A tryptophan on a loop, flanked by a lysine and an aspartate nearby, is the most distinctive residue of this site on the bacterial UPF0102 protein H8696_03905. Beside it lie a helix carrying leucines and a glutamate, and strands bearing methionine and phenylalanine. All structures and binding effects described here come from calculation and would have to be checked by experiment.

The target sequence is MSRMLKDVGDRGEALAAAYLESKGCRILARNFRTKMGELDIVAQEPGNRVVFVEVKTRRGNLYGSGAEAVTAAKQRHLLLAAEVFLSQRKLWDLPMRFDVVEITWRGDEPLIRHIENAFGA

The starting design, a 71-residue minibinder, is MTPEESEEIADVVIDLIERGKLKYLKLKPEKLILEVSYLPKNESLPSYFPGPRTYTISKEAFERVLEAAQQ

Predicted complex (target, then binder):
């Protein structure tokens, strides 16, 4: 079960990174770990905005919710991790955004859903 | 909060002090509490807007922040 989730997540994260690159983003980091949390993908748009991307993957409806990944507690941890990233990379002056990229696998065919400004409302 | 988490929070807050990016910093040494707020340059409001945050941290981390705030 956890190995299967990890394999689906690894494929989804790689696809999300490629998708973001195809939109002109530069990938600044993957799996950036802090003591308080982990950032899946950090990307930079051509206009310099830093985008913190949470990747959700699922195969059918096995463990596809990820609703737990956007709980208030999770959002606080992602915020702190983002602040650690901005501090270490000296990017505080750039605009930032939190997005979700959702990958749904039907066999080997992925469906990508990109949700901009996913935290908050 | 673990000591490692406290040090990481202290690093971020000290960096914000040094850059002049804090809107608000309140230190409560009796309880080892930091209250901090900043306004990042974020044009994508309203989905993300960090409000004031409050941390209870280790004594060692607090002392580092206190020293930086007195510079």
């Amino acid at each position: 079960m956890s190995r299967m989730l990890k394999d689906v997540g690894d494929r989804g994260e790689a696809l999300a990174a490629a998708y973001l690159e195809s939109k002109g983003c530069r990938i600044l980091a993957r799996n950036f770990r802090t003591k308080m949390g982990e950032l899946d993908i950090v990307a930079q748009e051509p206009g310099n905005r830093v985008v913190f991307v949470e990747v959700k993957t699922r195969r059918g409806n096995l463990y596809g919710s990820g609703a737990e990944a956007v709980t208030a507690a999770k959002q606080r941890h992602l915020l702190l991790a983002a602040e650690v990233f901005l501090s270490q990379r000296k990017l505080w002056d750039l605009p930032m955004r939190f997005d979700v990229v959702e990958i749904t696998w039907r066999g080997d065919e992925p469906l990508i859903r990109h949700i901009e400004n996913a935290f908050g409302a | 909060m673990t000591p490692e988490e406290s040090e990481e929070i202290a690093d971020v807050v000290i960096d914000l002090i040094e850059r002049g990016k804090l809107k608000y910093l309140k230190l409560k040494p009796e309880k080892l509490i930091l209250e901090v707020s900043y306004l990042p340059k974020n044009e994508s409001l309203p989905s993300y807007f960090p409000g004031p945050r409050t941390y209870t941290i280790s004594k060692e981390a607090f002392e580092r922040v206190l020293e930086a705030a007195q510079q």

The binder's first helix runs from the target's Lys35 and Met36, past Val84, to Trp92, while its short second helix meets the target's Leu79 and Phe98. Every swap is in the binder, and each candidate is compared with the parent sequence, the best design so far.

The first candidate, Ser47Lys, replaces a second-helix serine that only grazes the target's Gly120. Predicted affinity decreases sharply, and no reliable complex emerges. So slight an original contact does little to explain the loss.

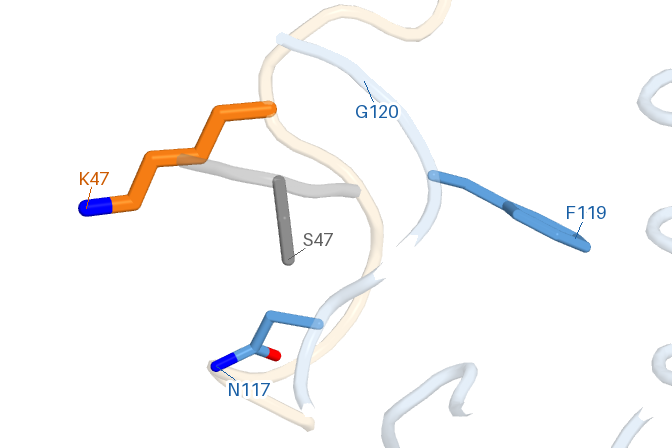
Ser47Lys laid onto the parent's pose near target Asn117, Phe119 and Gly120, with the old side chain gray, the new one orange and target residues blue. In every panel, a dashed line is a polar contact in that particular model; the text counts only contacts that most of the models share.

Leu16Met changes a first-helix leucine that rests against the target's Trp92. The calculation favors it, and it becomes the parent sequence. Methionine keeps that contact, and binder Lys41 gains a hydrogen bond to the Trp92 backbone, although the first helix gives up some packing and the hydrogen bond from Asp15 to Trp92. A flexible, unbranched side chain may fit the indole ring more comfortably.

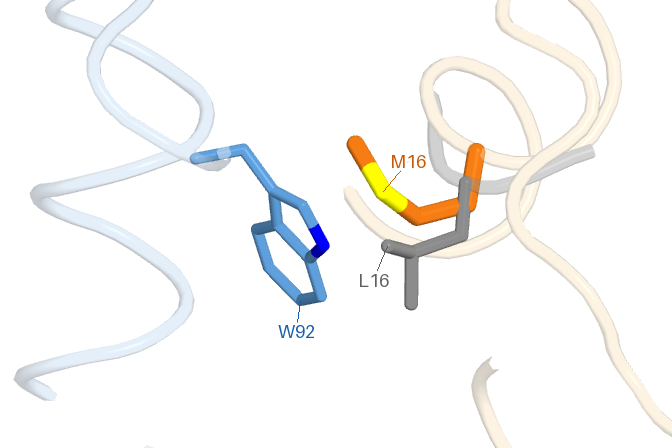
Leu16Met beside the target's Trp92.

Glu5Gln and Val12Glu come together in the first helix, where Glu5 lies against the target's Lys35 and Met36, and Val12 against Val84 and Trp92. The pair is predicted to be severely damaging, leaving no dependable pose. A carboxylate on a hydrophobic patch near target Glu83 is a plausible cause, but the swaps cannot be separated.

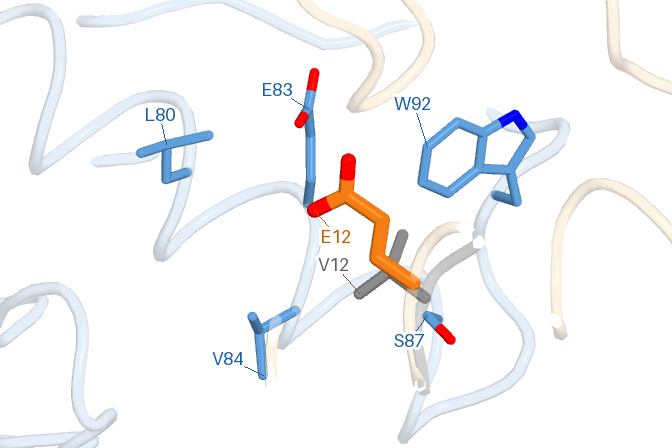
Val12Glu laid onto the parent's pose among target Leu80, Glu83, Val84, Ser87 and Trp92.

The next candidate combines Ile9Leu and Arg19Leu in the same helix. Ile9 touches the target's Met36, while Arg19 has no persistent partner in this parent. It scores below the parent sequence. Leu9 only brushes Met36 and Leu19 only brushes Trp92, so neither seems to bury much surface, and small gains elsewhere do not compensate.

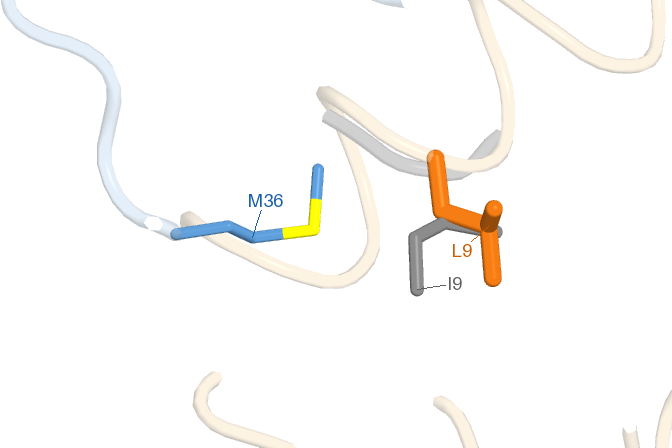
Ile9Leu next to the target's Met36.

Arg19Glu is paired with Tyr38Gln, which replaces a strand tyrosine leaning on the target's Trp92. The calculation strongly disfavors this candidate and cannot place it with confidence. Losing aromatic packing could be responsible, as could reversing the charge at position 19.

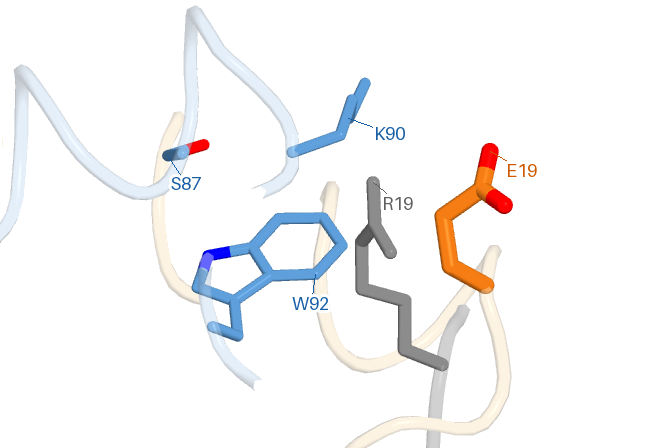
Arg19Glu with target Ser87, Lys90 and Trp92.

Ser47Arg returns to the serine that skims the target's Gly120. Predicted affinity decreases, even though Arg47 lies against target Ala121 and forms a main-chain hydrogen bond with it. The contacts do not account for this, but the lysine and arginine results together suggest that a long, positive side chain is unwelcome here.

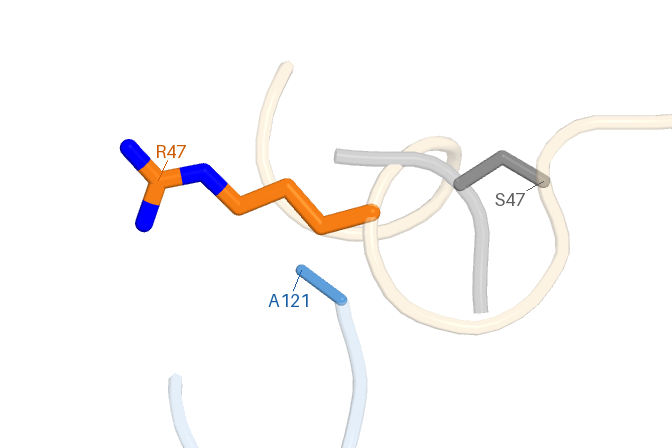
Ser47Arg beside the target's Ala121.

Lys21Leu alters the loop after the first helix, where the lysine forms a salt bridge with the target's Asp93. It scores far below the parent sequence and yields no trustworthy pose. In this background, the binder may depend on that charge pair to hold its position.

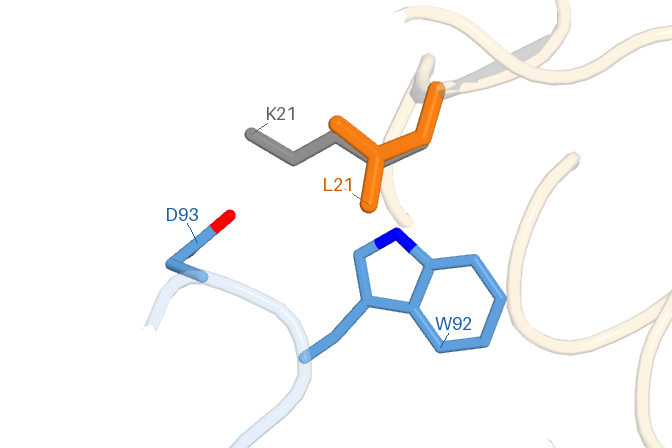
Lys21Leu laid onto the parent's pose near target Trp92 and Asp93.

Arg19Leu now appears alone, replacing the arginine that has no steady hold on the target. Predicted affinity falls steeply, and the binding mode becomes uncertain. Contacts offer no explanation, though the exposed helix end may prefer arginine. The loss was milder when Ile9Leu accompanied this swap.

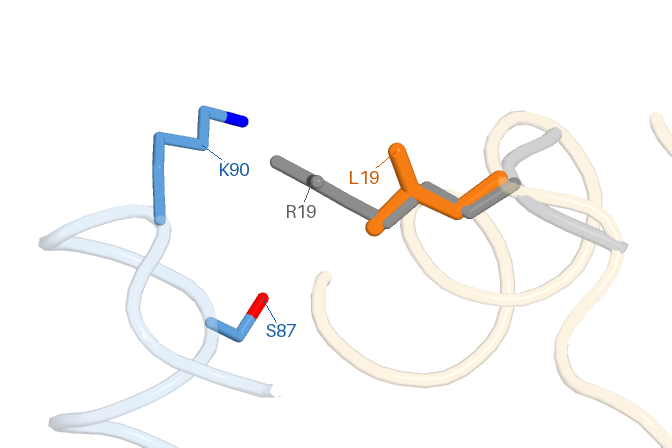
Arg19Leu near target Ser87 and Lys90.

Tyr48Phe removes the hydroxyl from a second-helix tyrosine that nestles against the target's Leu79, Met96, Phe98 and Gly120. This is disfavored by the calculation. Phenylalanine retains only the Met96 contact, suggesting that the ring settles differently and leaves Leu79 and Phe98 less well covered.

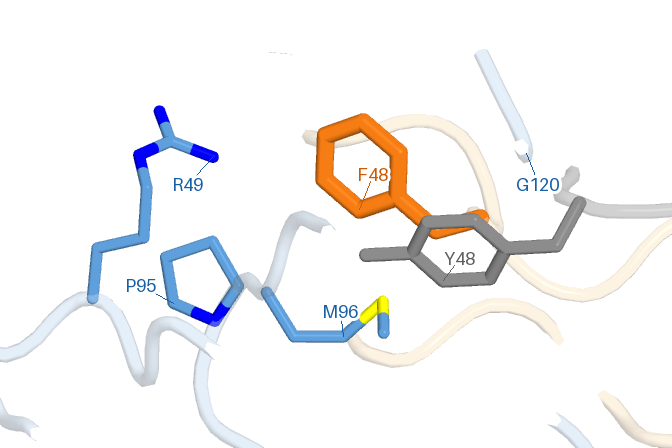
Tyr48Phe, with the old binder laid onto the new pose, near target Arg49, Pro95, Met96 and Gly120.

Glu8Gln and Lys41Ile affect opposite ends of the site. First-helix Glu8 lies against the target's Thr34 and Lys35 and hydrogen-bonds to the Lys35 backbone, while the loop residue Lys41 touches Trp92 and bonds to its backbone. The combination is predicted to be highly damaging, with no settled complex. Isoleucine has no side-chain donor and glutamine is a weaker acceptor than glutamate, so either anchor may have slipped.

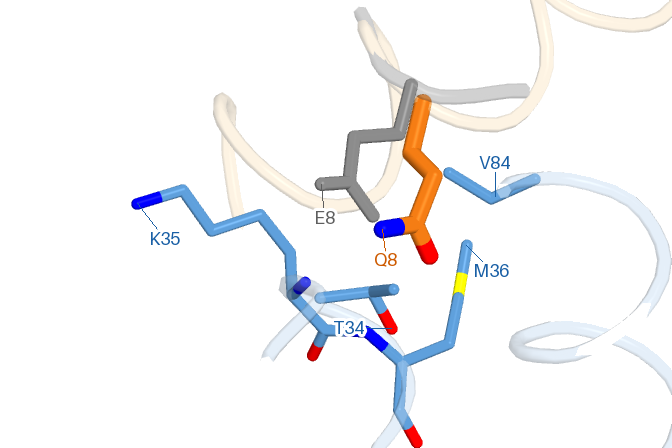
Glu8Gln laid onto the parent's pose with target Thr34, Lys35, Met36 and Val84.

Another candidate joins Lys41Gln, at the lysine bonded to the target's Trp92 backbone, with Phe49Tyr, at a loop phenylalanine resting on target Arg76. It scores well below the parent sequence and has no convincing pose. The shorter, neutral glutamine might not stand in for lysine, or the new hydroxyl might fit poorly.

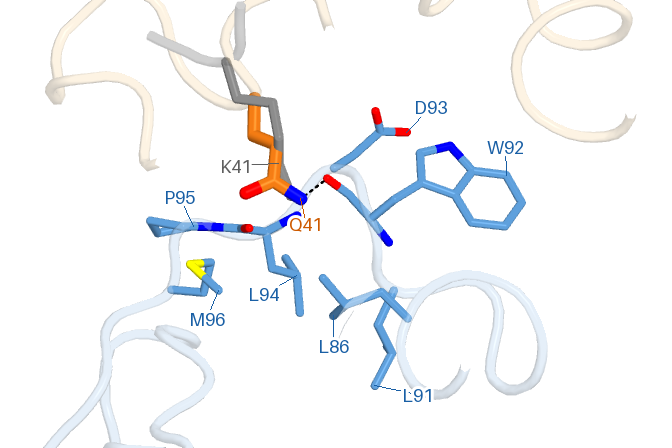
Lys41Gln near the target's Leu86 and the stretch from Leu91 to Met96.

Glu5Gly and Asp11Tyr both sit in the first helix, where Glu5 contacts the target's Lys35 and Met36 and Asp11 just reaches Ser87. Predicted affinity drops heavily, and the pose is unresolved. Glycine removes packing and tends to loosen helices, although the bulky tyrosine could also contribute.

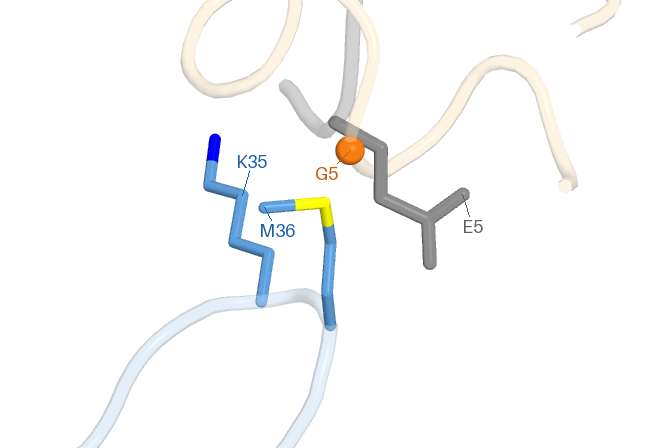
Glu5Gly beside target Lys35 and Met36.

Lys41Met changes only the lysine that touches and hydrogen-bonds to the target's Trp92. The calculation disfavors it. Methionine lies against Trp92 and Asp93 but cannot make the hydrogen bond, and amid some added packing elsewhere, binder Tyr48 loses target Met96. The charged amino group appears to matter beyond the chain's length.

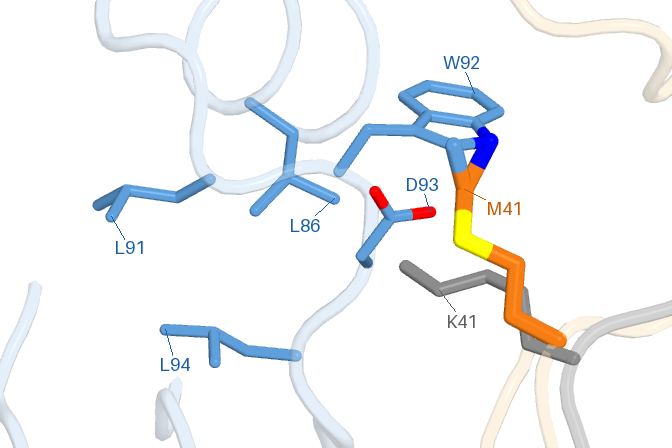
Lys41Met with target Leu86, Leu91, Trp92, Asp93 and Leu94.

Tyr48Asn puts a small amide where the tyrosine meets the target's Leu79, Met96, Phe98 and Gly120. It is predicted to be very damaging, and no credible complex forms. Asparagine is probably too short and polar for this hydrophobic surface.

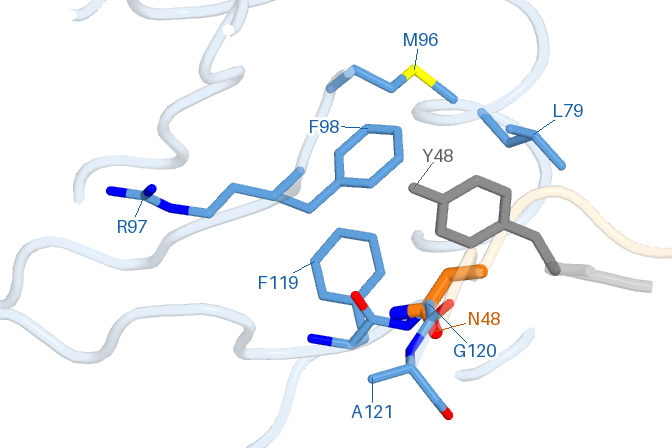
Tyr48Asn laid onto the parent's pose near target Leu79, Met96 to Phe98 and Phe119 to Ala121.

Glu8His and Tyr48Trp replace the glutamate bonded to the target's Lys35 backbone and the tyrosine on the Leu79 and Phe98 patch. The pair is strongly disfavored by the calculation, with no reliable placement. Histidine may disrupt the hydrogen bond, or tryptophan may be too large, and this candidate cannot distinguish the two.

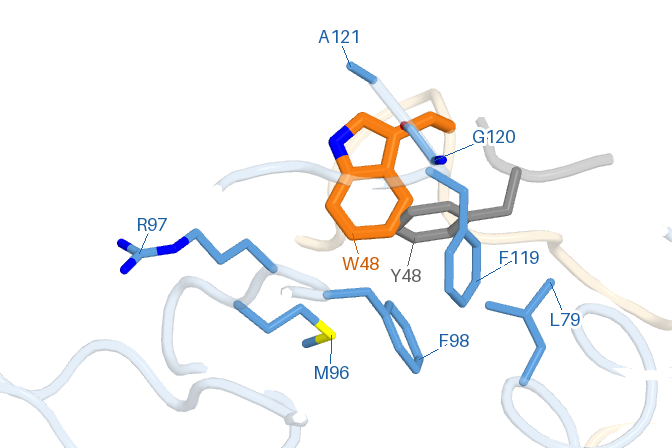
Tyr48Trp near target Leu79, Met96 to Phe98 and Phe119 to Ala121.

Ile9Leu returns with Tyr48Met, changing the isoleucine on the target's Met36 and the tyrosine on Leu79, Met96, Phe98 and Gly120. Predicted affinity increases, and both swaps join Leu16Met in the parent sequence. Leu9 stays on Met36, and Met48 keeps Leu79 and Phe98. Binder Glu8 adds a hydrogen bond to the Met36 backbone and packing against Met36 and Val84, while Val12 leaves Trp92. Methionine may mold itself to the patch as a rigid ring cannot, but neither swap can be credited alone.

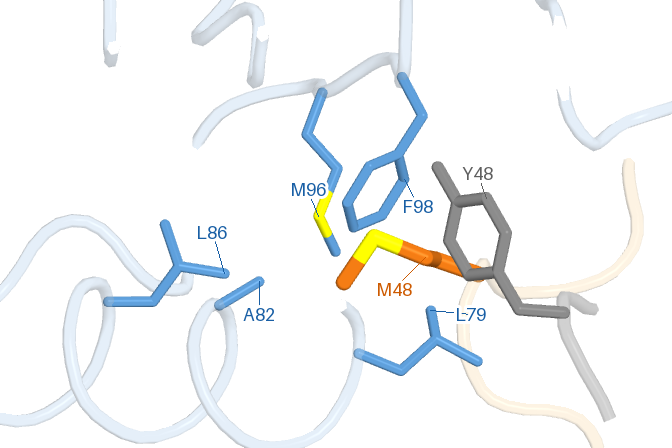
Tyr48Met, with the old binder laid onto the new pose, among target Leu79, Ala82, Leu86, Met96 and Phe98.

Pro50Ser changes a loop proline with no lasting target contact. The swap is predicted to be tolerated, scoring about level with the parent sequence, and is not carried forward. Serine makes no stable contact either, which probably explains the indifference.

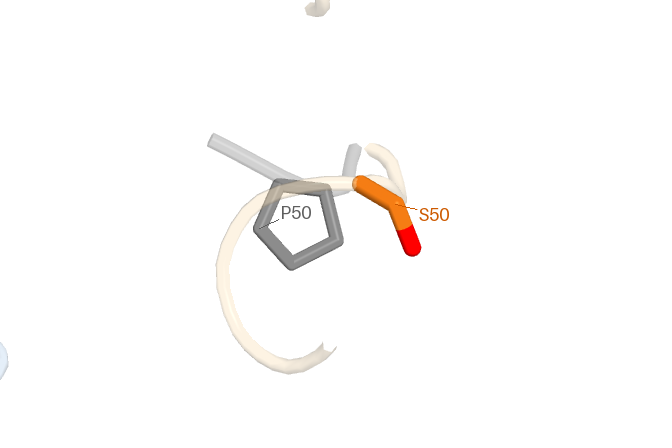
Pro50Ser, with no target residue close enough to be drawn.

Lys21Leu is tried again on the updated parent, where the lysine still pairs with the target's Asp93. This time it is predicted to be advantageous and is kept. Leu21 lies against Trp92, binder Val12 regains Trp92 while leaving Ser87, Asp15 recovers its hydrogen bond to Trp92, and Met16 reaches Glu83. The backgrounds differ only by Ile9Leu and Tyr48Met, so those swaps perhaps seat the binder well enough to trade a salt bridge for hydrophobic packing.

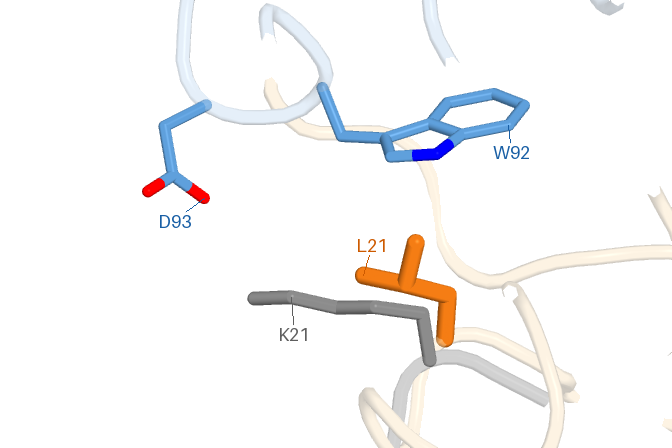
Lys21Leu beside target Trp92 and Asp93.

The best design carries Ile9Leu, Leu16Met, Lys21Leu and Tyr48Met, and it scores far above the starting design with a confidently predicted interface.

Its sequence is MTPEESEELADVVIDMIERGLLKYLKLKPEKLILEVSYLPKNESLPSMFPGPRTYTISKEAFERVLEAAQQ

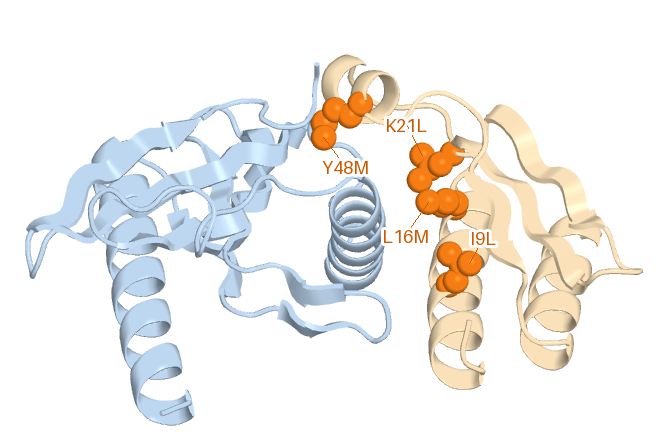
The whole final complex, with the target pale blue, the binder pale orange and side chains that differ from the start as orange spheres.

The predictions favor a binder that surrounds the target's Trp92 with nonpolar side chains, here Val12, Met16 and Leu21, with Asp15 hydrogen-bonding to Trp92 and Ser87. Leucine at 21 is favored only with Leu9 and Met48 in place. Binder position 41 prefers lysine, which in the best design forms a salt bridge with target Asp93. At the other end, binder Glu8 bonds to the backbone of target Lys35 and Met36, with Glu5 and Leu9 packed alongside, though the evidence for these positions comes from paired swaps. The target's patch of Leu79, Phe98 and Phe119 suits a flexible hydrophobic residue such as binder Met48, with Leu45 and Phe49 covering Leu79 and Arg53 pairing with target Glu83.

The calculations argue against asparagine or phenylalanine at binder position 48, long positive side chains at 47, and removing the charge at 41 or, despite its modest contacts, at 19. More tentatively, they also discourage a charge at 12 and glycine at 5.